# Reading a Nanobody Interface on a Bacterial ABC Transporter ATP-Binding Protein

The target is a bacterial ABC transporter ATP-binding protein, or perhaps one domain of it. Proteins of this family use ATP to power transport across membranes. The binder is a nanobody, and both chains are numbered sequentially as shown.

Target sequence: MRQRAALIRTLVLKPELLLLDEPFSALDYQTRLNTANDIGNIIKKEHKTAILVTHDISEAVSLGSQVVVLTRRPATVKRVIPVQFPSGLTPLERRNTPEFKTYFNLIWKELTEHA

Starting design: DVQLVESGGGLVQAGGSLRVSCAASGRTSRTQAMGWFRQAPGKEREFVAAIFLDVDFTYYADSVKGRFTISRDSAKNTVYLQMNSLKPEDTAVYYCAAVPYGSLPLYGASEDFAYWGQGTQVTVSS

Where does the starting design sit? Its three CDRs cover helices and loops of the target. In CDR1, S29 pairs backbone to backbone with target Y29, while R30 reaches the backbone of target A26 and lies against target D28. In CDR2, F52, V55, F57 and Y59 meet a largely nonpolar patch around target F100, F104 and W108. Nearby, D54 forms a salt bridge with target R95 and a hydrogen bond with target S58, though it also sits close to the like-charged target D56. In CDR3, Y101 touches target Y29 and R32, L104 touches target I57, and L106 and Y107 reach the helix at target L111 and T112.

Every structure and every verdict on binding below is computed; nothing has been measured. Each candidate is compared with the baseline, the best design so far.

## 1. Y59W

Q: Y59, in CDR2, rests against target W108. What happens when the substitution Y59W exchanges one aromatic side chain for a larger one?

A: Predicted affinity stays about the same, so the baseline keeps Y59. W59 still meets target W108. The likely reason is that both side chains are aromatic and can make this contact.

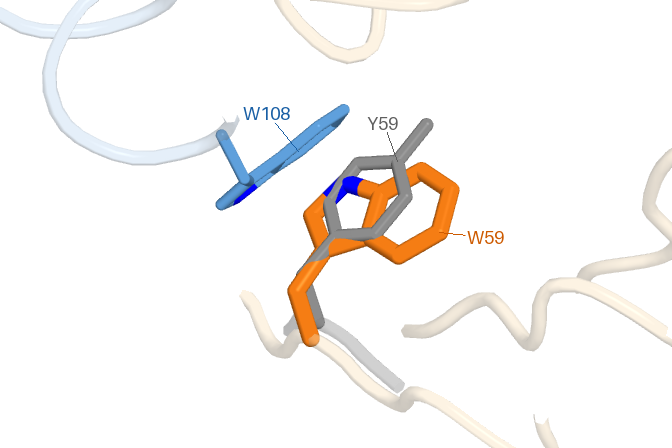
Close-up of Y59W beside target W108, with the old side chain in gray, the new one in orange and the target's residues in blue. Each close-up shows one of several predicted models, with close polar atoms joined by dashes; only those that persist from model to model count as bonds in the text.

## 2. F57Y

Q: F57, in CDR2, touches target F104, N105 and W108. What does F57Y do by adding a hydroxyl to the ring?

A: The modelled interaction gets much weaker, and F57 stays. The prediction gives no reliable placement for Y57, so its contacts cannot be read. One inference is that the extra polar group suits this mostly nonpolar contact poorly.

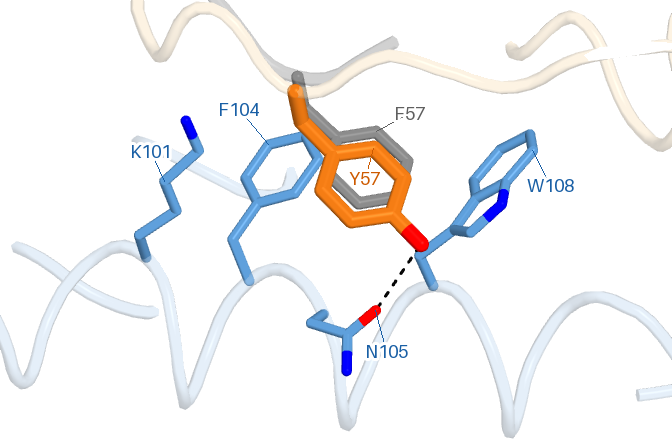
Close-up of F57Y with target K101, F104, N105 and W108.

## 3. Y59F

Q: Back to Y59 and its contact with target W108. What does Y59F do by keeping the ring and removing the hydroxyl?

A: Predicted affinity increases, and F59 enters the baseline. The contact with target W108 remains. Since no hydrogen bond from the old side chain is seen, the less polar ring probably suits this neighbor better.

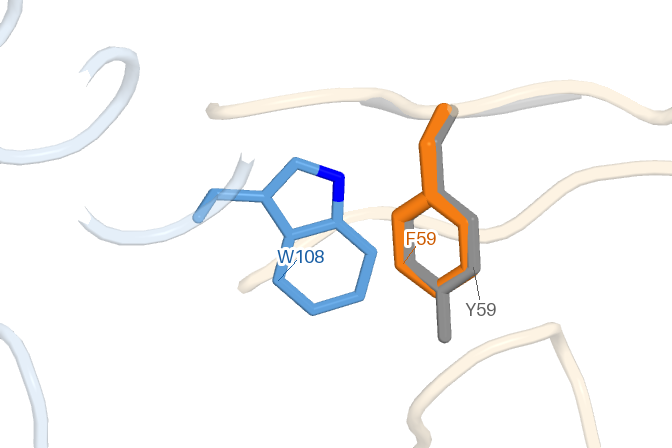
Close-up of Y59F beside target W108.

## 4. F52K/L106M

Q: Two substitutions arrive together. F52, in CDR2, touches target F104 and W108; L106, in CDR3, touches target W108. How does the candidate fare with lysine and methionine there?

A: Predicted affinity falls steeply, and neither substitution is kept. Both new side chains lack a dependable modelled position. Lysine's positive charge may be a poor replacement for an aromatic ring here, but the pair does not show how much each change contributes.

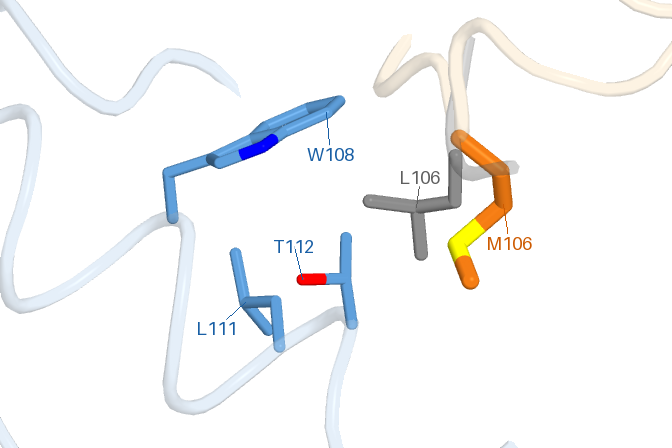
Close-up of L106M, laid onto the earlier design's pose, with target W108, L111 and T112.

## 5. R30F/S103R

Q: In the current baseline, R30 of CDR1 hydrogen-bonds to the backbone of target S25 and A26 and lies against target D28. S103, in CDR3, has no steady target contact. What follows from R30F/S103R?

A: The modelled interaction gets stronger, and both substitutions join the baseline. F30 now touches target L27 and D28, while R103 has no steady contact. Y101 loses contacts with target S25 and D56 and a hydrogen bond to target E59, so the gain comes despite losses. F30's nonpolar ring may suit target L27, but the two effects are not separated.

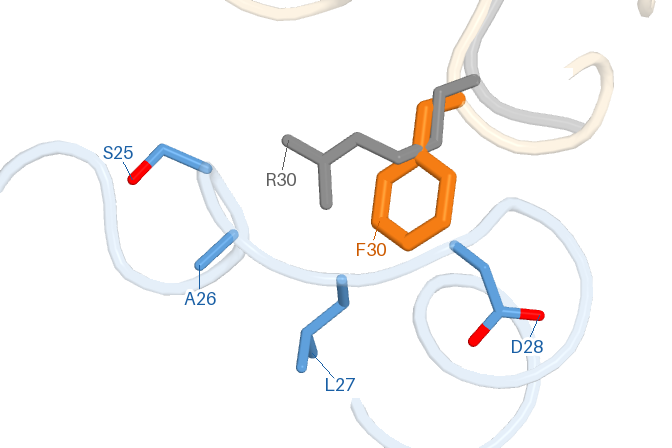
Close-up of R30F with target S25, A26, L27 and D28.

## 6. V55H

Q: V55, in CDR2, touches target F100, K101 and F104. What does V55H change, with a polar ring replacing a compact nonpolar side chain?

A: Predicted affinity decreases greatly, so V55 remains. H55 touches target R95 and F100, and the neighboring binder D56 loses its backbone hydrogen bond to target K101. Elsewhere, Y101 gains target D56, Y107 gains target L111, and D112 forms a salt bridge with target R72. The more polar side chain probably suits the phenylalanines less well.

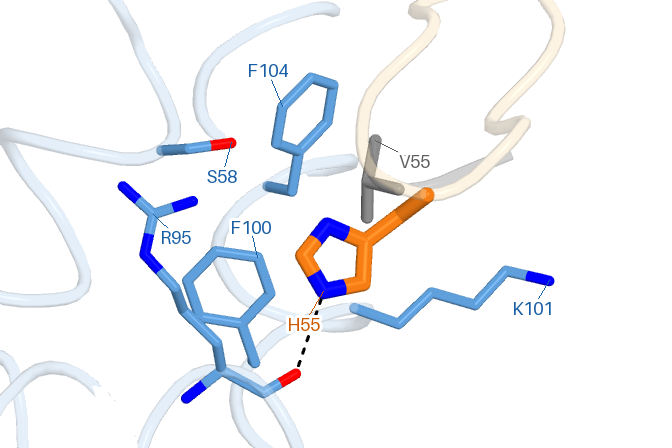
Close-up of V55H with target S58, R95, F100, K101 and F104.

## 7. F57L/Y107A

Q: F57 touches target K101, F104, N105 and W108. In CDR3, Y107 hydrogen-bonds to target R72 and to the backbone of target T112, and also touches target T112 and H114. What happens with F57L/Y107A?

A: The modelled interaction becomes far weaker, and the baseline is unchanged. L57 keeps only target F104 and N105, and A107 has no steady contact. V55 loses target K101, as does the backbone of binder D56, although Y101 gains target D56. Less side-chain contact at both positions is a plausible cause, with the shares unknown.

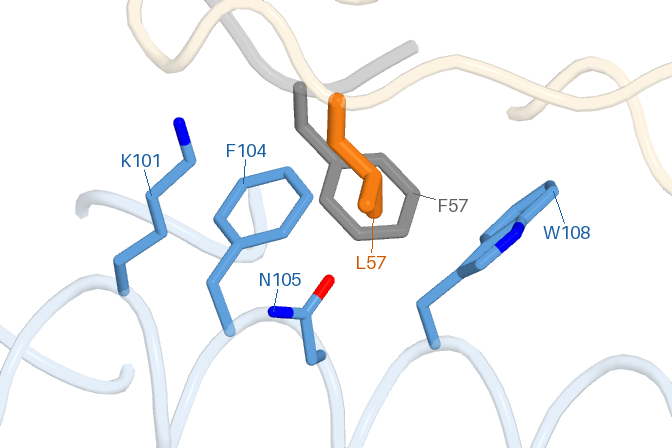
Close-up of F57L with target K101, F104, N105 and W108.

## 8. G102S

Q: G102, in CDR3, makes only slight contact with target H55. What does G102S do by adding a small polar side chain?

A: Predicted affinity falls, and G102 stays. S102 also meets target H55 only lightly. Y101 gains a backbone hydrogen bond to target H55, and L104 gains contact with it, but V55 loses target K101 and L106 loses target W108. These mixed changes do not settle the cause.

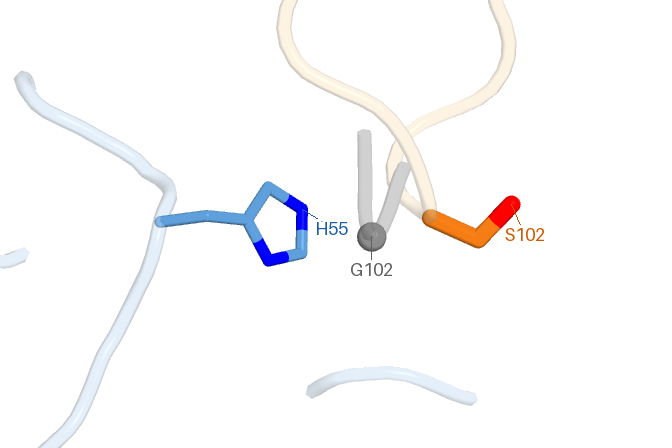
Close-up of G102S beside target H55.

## 9. F57L/Y101I

Q: F57 again spans target K101, F104, N105 and W108, while Y101 touches target Y29 and R32. What if both aromatic residues become aliphatic, as F57L/Y101I?

A: Predicted affinity drops by a large margin, and both aromatics stay. L57 retains target F104 and N105; I101 retains target R32. P105 gains target W108, but V55 and the backbone of binder D56 lose target K101. Loss of aromatic contact is a likely factor, though this pair cannot divide the blame.

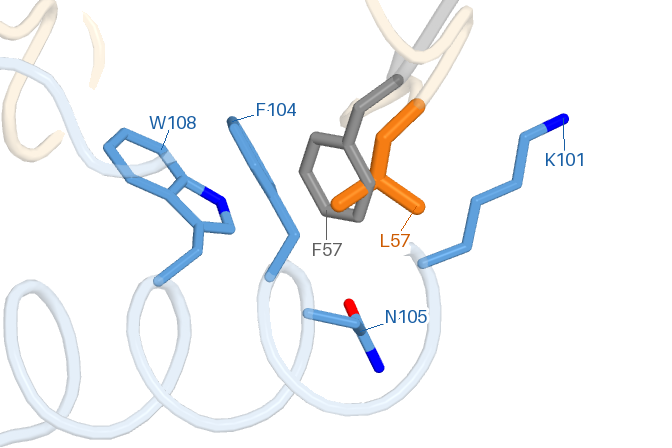
Close-up of F57L with target K101, F104, N105 and W108.

## 10. F59L

Q: F59 lies against target W108. What does F59L do by keeping a nonpolar side chain but removing the ring?

A: The modelled interaction weakens severely, so F59 remains. L59 has no trustworthy placement. Together with the earlier tryptophan and tyrosine, this suggests that an aromatic ring matters beside target W108.

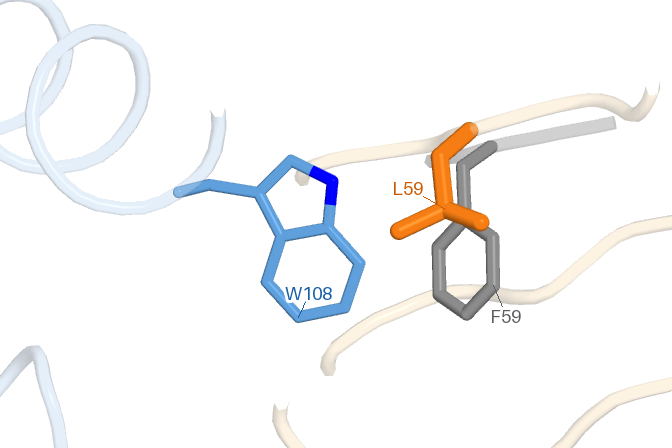
Close-up of F59L beside target W108.

## 11. Y101I

Q: Y101 contacts target Y29 and R32. How does Y101I fare as a single substitution?

A: Predicted affinity decreases, and Y101 stays. I101 still touches both residues, while V55 loses target K101. Isoleucine lacks the aromatic ring, which may explain the loss even though the local contacts persist.

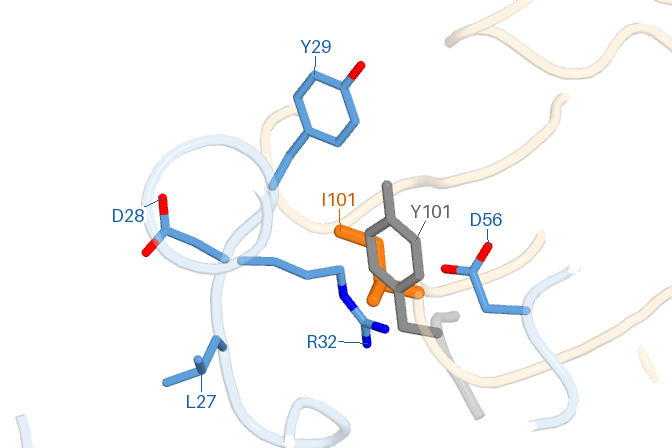
Close-up of Y101I with target L27, D28, Y29, R32 and D56.

## 12. S29R/Y101R

Q: S29, in CDR1, pairs its backbone with that of target Y29; Y101 touches target Y29 and R32. What happens when S29R/Y101R adds two positive charges?

A: The modelled interaction gets drastically weaker, and the baseline holds. Neither arginine is placed with confidence. Repulsion from the positively charged target R32 is one plausible cause, but the two substitutions are not tested apart.

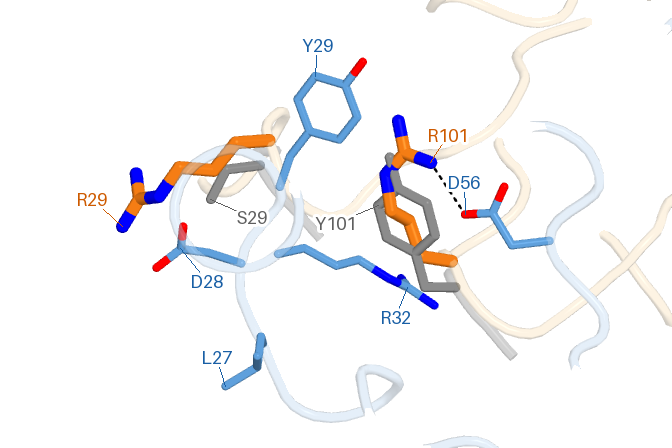
Close-up of S29R and Y101R with target L27, D28, Y29, R32 and D56.

## 13. S29G

Q: S29 contributes a backbone-to-backbone hydrogen bond with target Y29. What does S29G do by removing its side chain?

A: Predicted affinity rises, and G29 enters the baseline. It keeps that bond and adds a backbone hydrogen bond to target R32. Y101 also gains contacts with target S25 and D56 and a hydrogen bond to target E59. Glycine's small size and flexibility may let the loop settle more favorably.

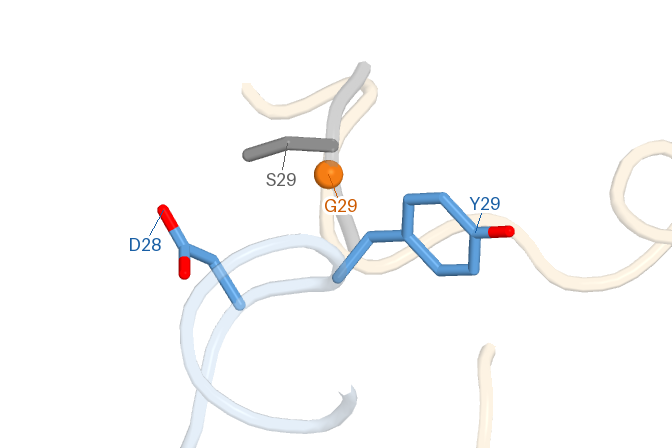
Close-up of S29G with target D28 and Y29.

## 14. V55M

Q: V55 touches target F100, K101 and F104. What does V55M do with a longer, still nonpolar side chain?

A: Predicted affinity falls heavily, and V55 stays. The whole pose shifts, leaving M55 against target R95. D54 gains a hydrogen bond to target Y29, F57 gains target F100, and F59 gains target F104. Against that, the backbone bonds from G29 to target R32 and from binder D56 to target K101 disappear, and F57 loses target N105. Methionine's greater length probably fits less well here.

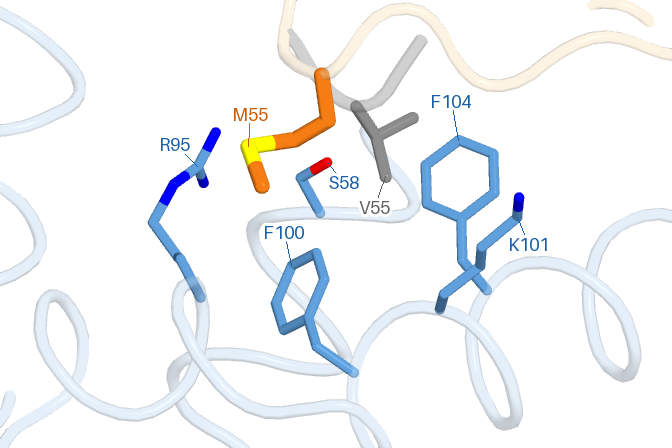
Close-up of V55M with target S58, R95, F100, K101 and F104.

## 15. F57W/R103T

Q: F57 touches target K101, F104, N105 and W108, while R103 only grazes target H55. What follows from F57W/R103T?

A: The modelled interaction is much weaker, so F57 and R103 remain. W57 keeps target F104, N105 and W108 but loses K101; T103 has no steady contact. L106 gains target L111, while the backbone of binder D56 loses target K101. Tryptophan's extra bulk may be unwelcome, but the pair leaves that unproven.

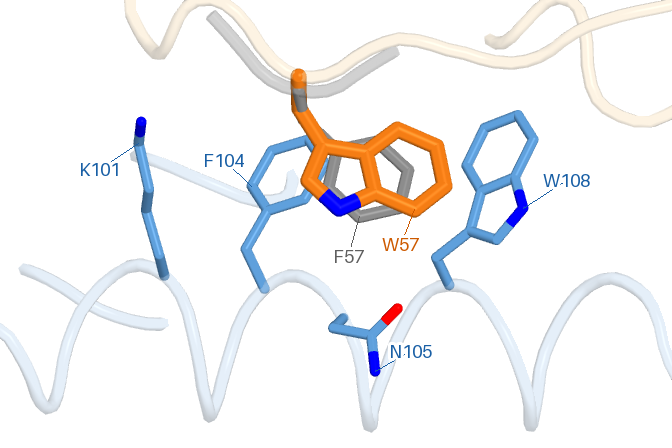
Close-up of F57W with target K101, F104, N105 and W108.

## 16. F52Y/Y101Q

Q: F52 touches target F104 and W108. Y101 now touches target S25, R32, H55, D56 and E59, with a hydrogen bond to E59. What does F52Y/Y101Q do?

A: Predicted affinity decreases, and neither substitution is adopted. Y52 keeps both contacts. Q101 hydrogen-bonds to target R32 and to the backbone of target S25 and L27, but touches only R32 otherwise. G29 loses its bond to target R32, and L106 trades target W108 for L111. Losing the aromatic ring at 101 may outweigh the new hydrogen bonds, though F52Y could also contribute.

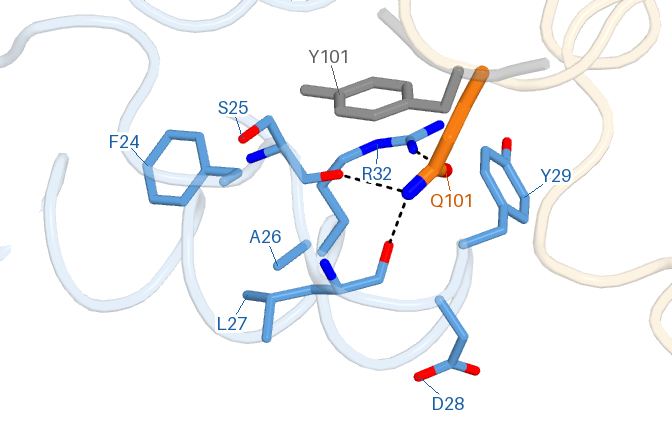
Close-up of Y101Q with target F24, S25, A26, L27, D28, Y29 and R32.

## The final design

The overall best is the baseline carrying Y59F, R30F/S103R and S29G. Its predicted affinity is far higher than that of the starting design, and its modelled interface is confident.

Final design: DVQLVESGGGLVQAGGSLRVSCAASGRTGFTQAMGWFRQAPGKEREFVAAIFLDVDFTFYADSVKGRFTISRDSAKNTVYLQMNSLKPEDTAVYYCAAVPYGRLPLYGASEDFAYWGQGTQVTVSS

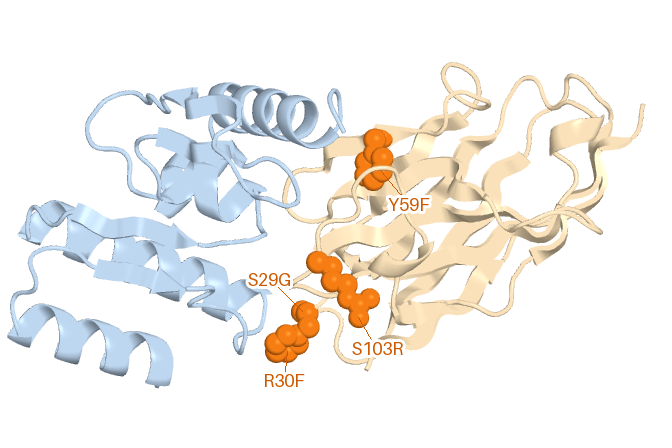
The whole final complex, with the target in pale blue, the binder in pale orange and the side chains that differ from the start as orange spheres.

## What this target wants from a binder

The predictions favor a nonpolar CDR2 surface against target F100, F104 and W108. Position 59 favors an aromatic ring, with phenylalanine best among those tried and leucine poor. Position 57 favors phenylalanine: tyrosine fails alone, while leucine and tryptophan do poorly only in pairs. Position 55 favors compact valine over histidine or methionine. Phenylalanine at 52 remains the safe choice, but its alternatives were never isolated.

In CDR1, glycine at 29 is favored. Phenylalanine at 30 is promising, though its benefit is shared with S103R. In CDR3, the predictions favor tyrosine at 101 and glycine at 102. Y107 and L106 make useful-looking contacts, but their own contributions remain unresolved.

What should a designer avoid? The predictions advise against polar or longer replacements at 55, loss of the ring at 59, and added positive charge near target R32, the last resting on a paired test. They also caution against counting contacts alone: some candidates gain new ones and still fare worse.